Designing an antibody against SdhE

This site on SdhE, an FAD assembly factor from Betaproteobacteria, poses a mixed chemical problem. Its helices and loops place arginines and carboxylates among a tryptophan and several aliphatic side chains. A binder must cover the nonpolar surface while finding partners for any charges it buries.

Target sequence: MTELNRLRWRARRGMLELDILLLDFLEQQYPVLPSSQQIAFGALLELGDSELWDMIQTGQSAAQPEQAKIIEWLRTGKQKNESTD

Starting antibody Fv: VH: EVQLVESGGALVQPGRSLRLSCAASGFTFSNYDMHWVRQAPGKGLEWVSGISDDGRDTGYADSVKGRFTISRDNAKNSLYLQVNSLRAEDTALYYCVKEEYDDEYGSYFYFYFDYWGQGTLVTVSS VL: DIVMTQFPLSLPVTPGEPASISCRSSQSFGLRLLNFYLDWYLQKPGQSPQLLIYLDDKRFSGVPDRFSGSGSGTDFTLKISRVEAEDVGVYYCMQDLTLPTFGQGTRLEIK

Every structure and outcome here is computed, and none comes from an assay. HC and LC mark residues of the antibody's heavy and light chains, numbered sequentially along each; residues without a chain label belong to the target.

At the start, HC D33 and HC E99 form salt bridges with R8, and HC D57 forms one with R10. Heavy-chain residues gather around W9, HC Y110 and LC Y37 hydrogen-bond to E27, and the light chain covers L16 and I20. Each mutant is made from, and compared with, the best design so far, called the incumbent.

Mutant 1. With HC D57G/LC T98K, predicted binding is reduced. In CDR-H2, HC D57 lies against W9 and pairs with R10; in CDR-L3, LC T98 rests on L16. Glycine gives up both packing and charge, while lysine brings a cation near R12. Either could hurt, but the mutant has no reliable pose to inspect. The starting design stays.

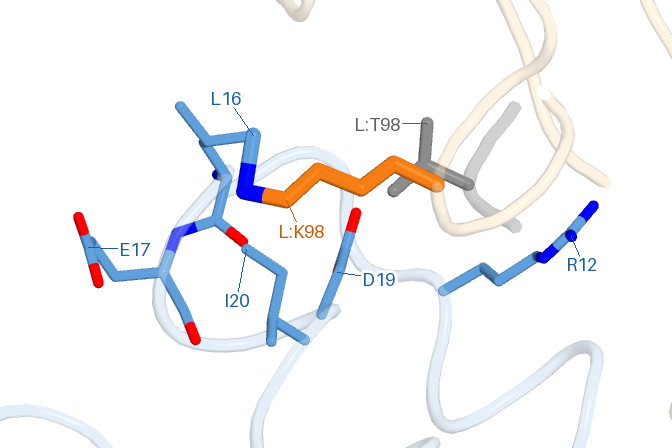
LC T98K near R12, L16 and D19, with the old side chain gray, the new one orange and target residues blue. Dashes in these pictures mark polar contacts in a single prediction; the text follows the consensus of the predictions, so the two can differ.

Mutant 2. HC D57A/HC Y110N is expected to reduce affinity. Alanine cannot pair with R10, and asparagine in CDR-H3 may be too short to replace tyrosine's hydrogen bond and packing at E27. The placement is again uncertain, so both explanations remain inferences. Neither swap is kept.

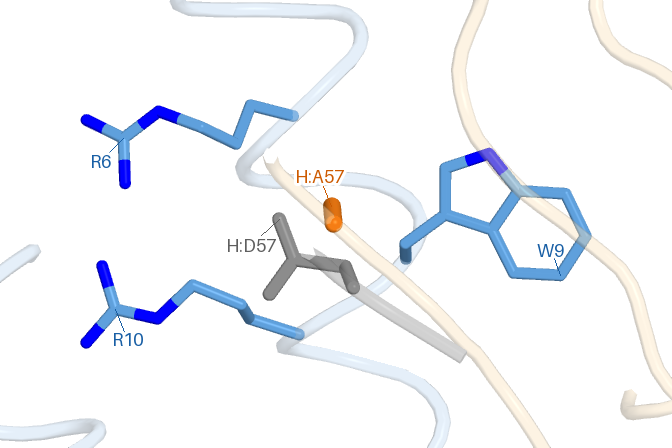
HC D57A beside R6, W9 and R10.

Mutant 3. For HC T58S/LC L99F, predicted affinity is higher. HC 58 only grazes W9 before and after. In CDR-L3, leucine meets R12, whereas phenylalanine reaches W9 too, and aromatic rings suit both indole and guanidinium neighbors. LC Q27 also gains contact with I20, and LC L97 with L23. Neither swap can take sole credit, and both enter the incumbent.

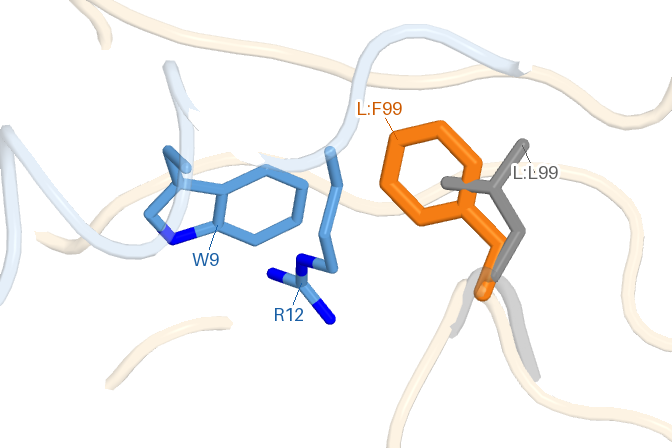
LC L99F with W9 and R12.

Mutant 4. HC G50R is expected to be a much weaker binder. The CDR-H2 glycine sits at the edge of W9. Arginine presses against that ring and the pose shifts, with LC L97 gaining a backbone hydrogen bond to R12. Probably there is little room for a side chain here, so added contact comes at the cost of overall fit. Glycine stays.

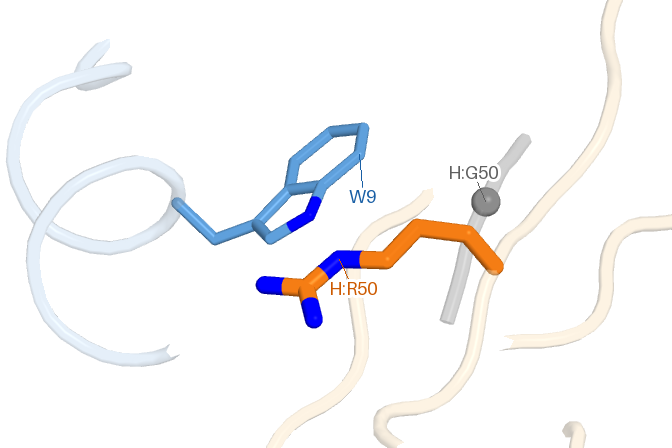
HC G50R next to W9.

Mutant 5. HC F111W/LC L97F leaves predicted binding about unchanged. The CDR-H3 tryptophan extends contact from R8 to W9 and R12. The CDR-L3 phenylalanine keeps L23, adds I20 and makes a backbone hydrogen bond to R12. However, HC Y110 loses its hold on E27, so gains and losses may cancel. The incumbent stands.

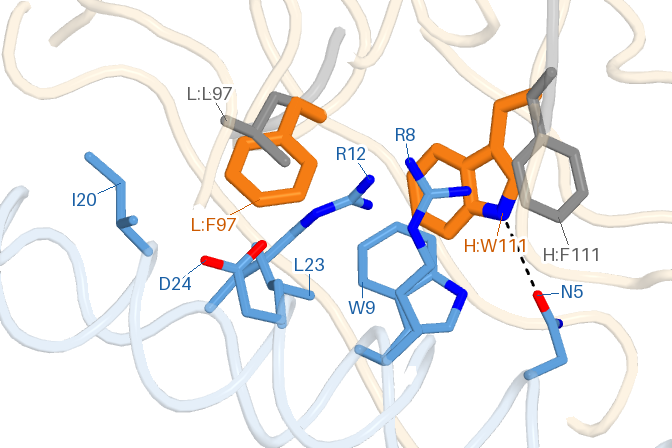
HC F111W/LC L97F among residues including R8, W9, R12, I20 and L23.

Mutant 6. Predicted affinity is far lower with HC G50V/LC F29L. Valine puts a branched side chain beside W9, while leucine replaces the CDR-L1 ring that covers I20. No dependable pose emerges. Crowding at HC 50 would agree with mutant 4, though the light-chain swap may contribute. Both are dropped.

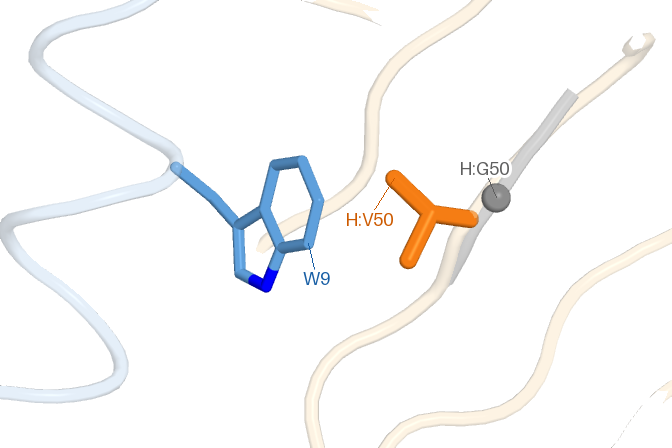
HC G50V beside W9.

Mutant 7. HC G50R/LC T98V is expected to reduce affinity sharply. Valine removes the hydroxyl from a threonine lying loosely near R12, L16 and D19, and the complex cannot be placed with confidence. Since HC G50R is very costly alone, this discarded pair says little about valine.

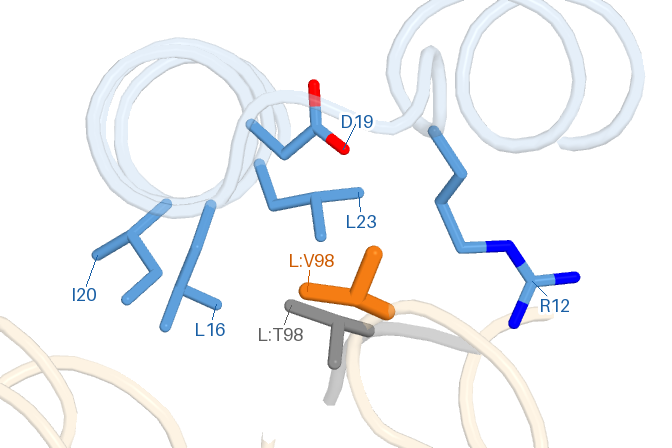
LC T98V near R12, L16, D19, I20 and L23.

Mutant 8. Predicted binding is improved by LC L31K/LC D96N. In CDR-L1, leucine skims K80, and lysine finds no lasting partner. In CDR-L3, aspartate has no steady contact, but asparagine hydrogen-bonds to R8. HC Y108 gains L4, while HC H35 loses packing on W9 and HC Y110 on E27. The new hydrogen bond is a plausible contributor, although the swaps are not separated. Both are carried forward.

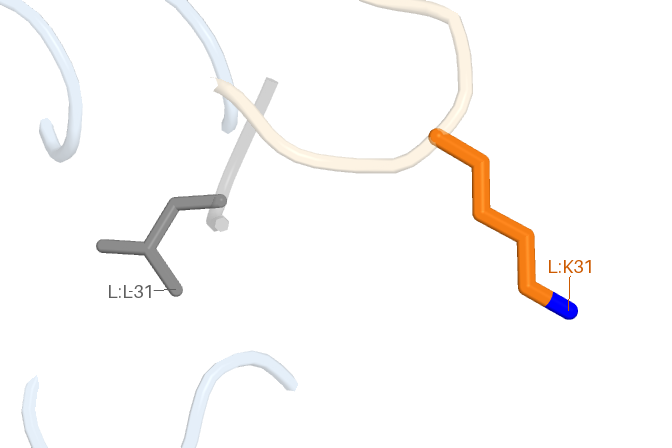
LC L31K, with the old binder laid onto the new pose and no target residue close enough to draw.

Mutant 9. With HC G50D/LC F99E, predicted binding is greatly reduced. Carboxylates replace both the glycine beside W9 and the ring touching W9 and R12. Acids might seem apt near arginines, but burying them against tryptophan would cost hydration, and HC 50 may again be crowded. Without a trustworthy pose, these causes remain conjecture. The incumbent holds.

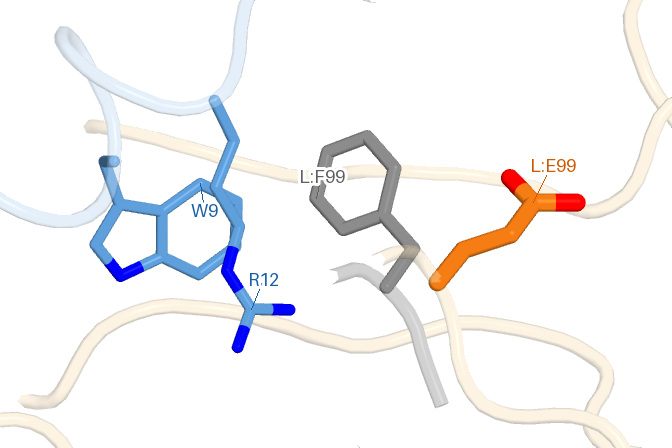
LC F99E with W9 and R12.

Mutant 10. LC N96T is expected to be a weaker binder. The hydrogen bond to R8 gives way to a backbone hydrogen bond to R12, and HC H35 returns to W9. This single swap shows a predicted preference for asparagine over threonine, perhaps because the amide is better placed to meet R8. Asparagine is retained.

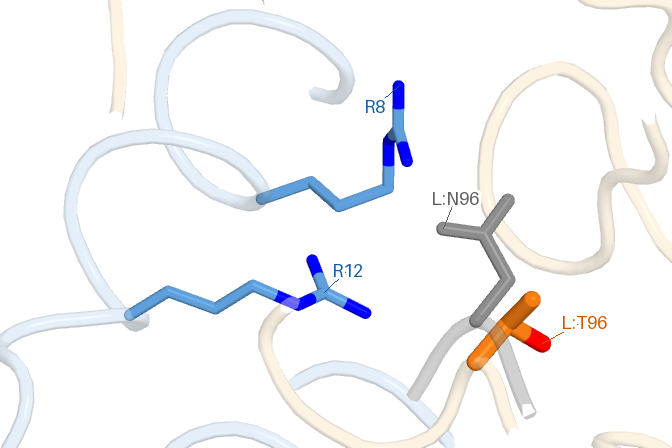
LC N96T with R8 and R12.

Mutant 11. For HC G59S/LC T98E, predicted affinity is lower. HC 59, in CDR-H2, remains marginal to W9. Glutamate makes firmer contact than threonine with L16 and D19, but sets its negative charge close to that of D19. LC F99 also trades W9 for G14. Repulsion and this rearrangement may explain the loss, and the pair is set aside.

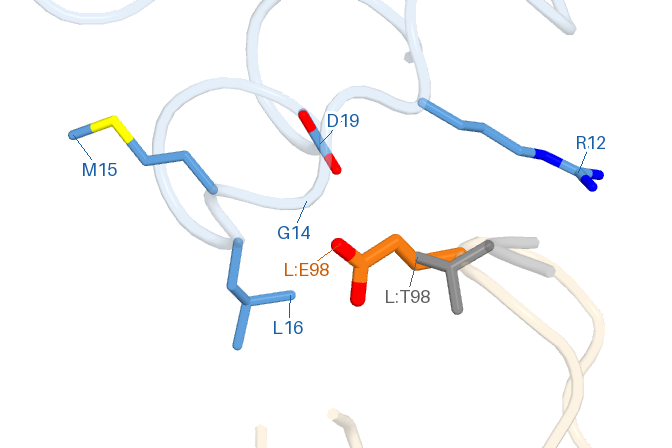
LC T98E near R12, G14, L16 and D19.

Mutant 12. HC S52Y/HC D57M has little effect on predicted affinity. Both CDR-H2 positions keep touching W9. Tyrosine adds N5 and R6, while methionine adds R6 and lies along R10 without the salt bridge. Broader packing may compensate for the lost ion pair, so charge at HC 57 appears replaceable in this combination. The incumbent remains.

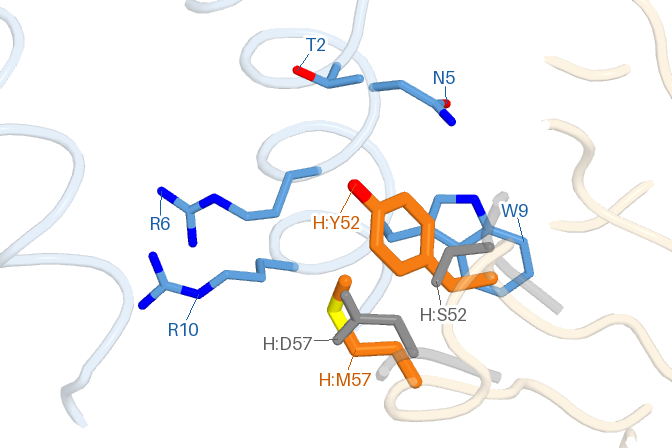
HC S52Y/HC D57M with T2, N5, R6, W9 and R10.

Mutant 13. Predicted binding is essentially unchanged by HC S58V. Valine, like serine, only brushes W9, although HC H35 regains contact with that ring. A peripheral position plausibly tolerates either a small polar or a small nonpolar group. Serine stays.

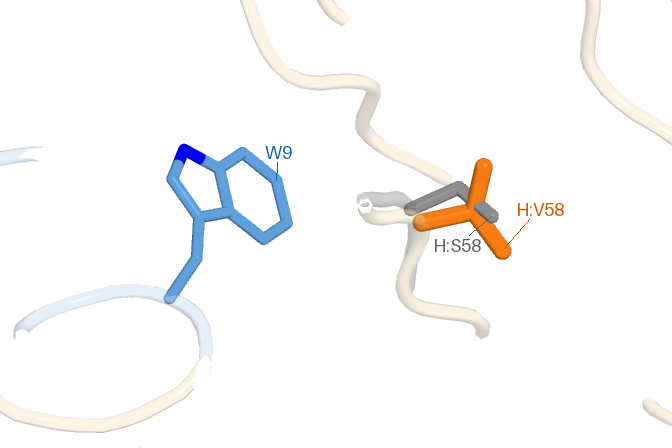
HC S58V near W9.

Mutant 14. HC F109V is expected to enhance affinity. The CDR-H3 phenylalanine lies against R8, L26 and E27, whereas valine touches M1. Around it, HC S107 gains P31, HC Y108 gains E27 and HC H35 gains W9. The smaller side chain may let the loop settle more comfortably, so a well-contacted ring need not be the best choice. This mutant becomes the incumbent.

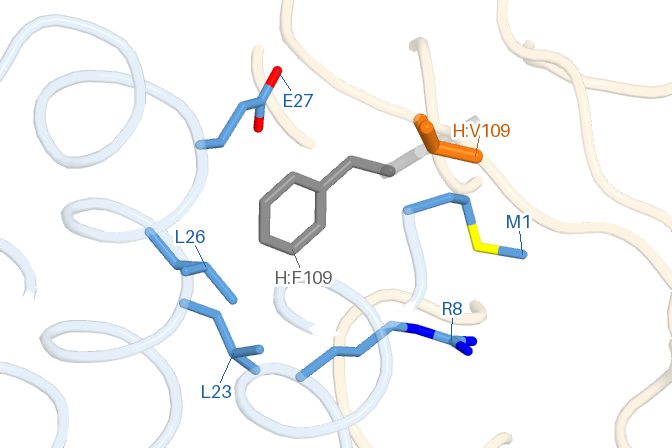
HC F109V with M1, R8, L23, L26 and E27.

Mutant 15. Predicted affinity is much lower for LC F29I/LC T98S. Isoleucine loses the ring's contact with I20, while serine turns a loose approach to D19 into a hydrogen bond. LC R32 forms a salt bridge with D24 and LC L34 meets Q28, but HC Y110 lets go of E27. The new contacts apparently cannot repay the losses at I20 and E27. Neither swap is adopted.

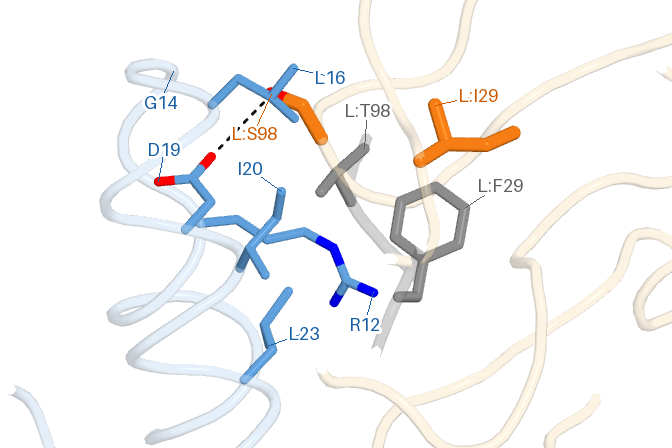
LC F29I/LC T98S near R12, L16, D19, I20 and L23.

Mutant 16. With HC N31D/LC F99L, predicted binding stays about the same. In CDR-H1, asparagine has no regular partner and aspartate scarcely reaches M1. Leucine keeps R12 but loses W9, while HC F111 gains M1. This tempers mutant 3: the ring at LC 99 is dispensable, at least in this setting. The incumbent is kept.

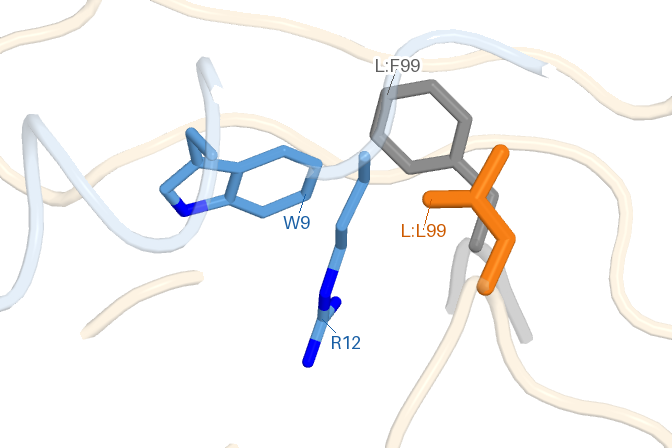
LC F99L with W9 and R12.

Mutant 17. HC D33Y/HC Y108M is expected to be a far weaker binder. In CDR-H1, tyrosine contacts M1 and W9 but forfeits aspartate's salt bridge to R8 and hydrogen bonds to N5 and W9. Methionine in CDR-H3 keeps L4, L26 and E27 and adds R8. HC E99 also loses its bridge to R8, while HC D53 and HC D54 pair with R6. Disruption around R8 is the likelier cause, though neither swap is isolated. Both are rejected.

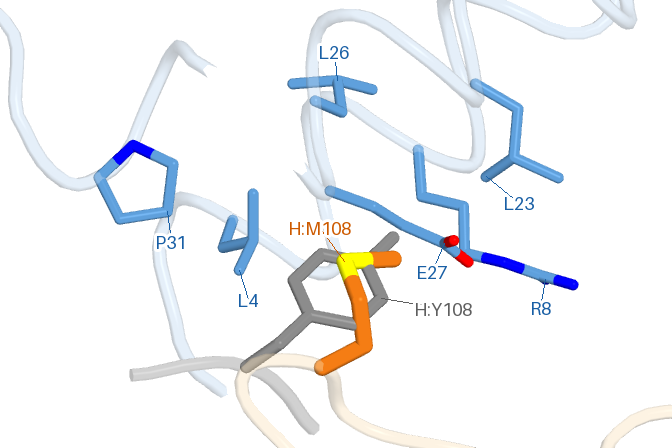
HC Y108M with L4, R8, L23, L26, E27 and P31.

The best design is mutant 14, carrying HC T58S/HC F109V/LC L31K/LC D96N/LC L99F. Its predicted affinity is far higher than at the start, and its interface is modelled with confidence.

Final sequence: VH: EVQLVESGGALVQPGRSLRLSCAASGFTFSNYDMHWVRQAPGKGLEWVSGISDDGRDSGYADSVKGRFTISRDNAKNSLYLQVNSLRAEDTALYYCVKEEYDDEYGSYVYFYFDYWGQGTLVTVSS VL: DIVMTQFPLSLPVTPGEPASISCRSSQSFGKRLLNFYLDWYLQKPGQSPQLLIYLDDKRFSGVPDRFSGSGSGTDFTLKISRVEAEDVGVYYCMQNLTFPTFGQGTRLEIK

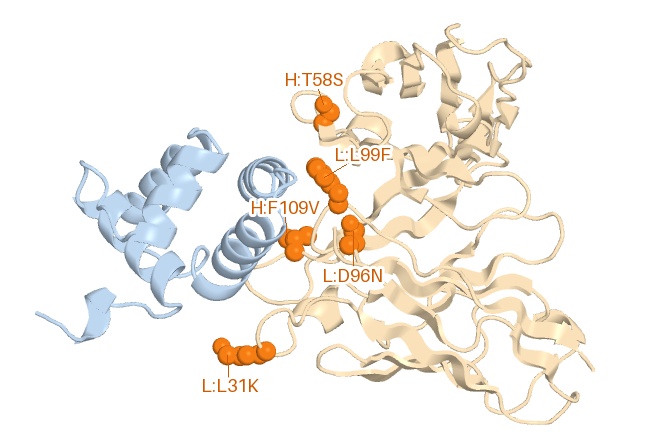
The final complex, with the target pale blue, the binder pale orange and side chains that differ from the start as orange spheres.

What does this target want? The predictions favor acids at HC 33 and HC 99 to pair with R8, and a close fit around W9, with glycine at HC 50 and a hydrophobic side chain at LC 99. HC 57 suits aspartate facing R10, or methionine alongside HC Y52. They also favor keeping HC Y110 and LC Y37 on E27, and LC F29 on I20, although most of these preferences rest on paired swaps or persistent contacts.

Single swaps support valine over phenylalanine at HC 109 and asparagine over threonine at LC 96, though the latter's hydrogen bond to R8 is not evident in the final model. The predictions argue against adding a side chain at HC 50 and, less directly, against very short residues at HC 57, an acid beside D19, or new contacts bought by disturbing those at R8 and I20.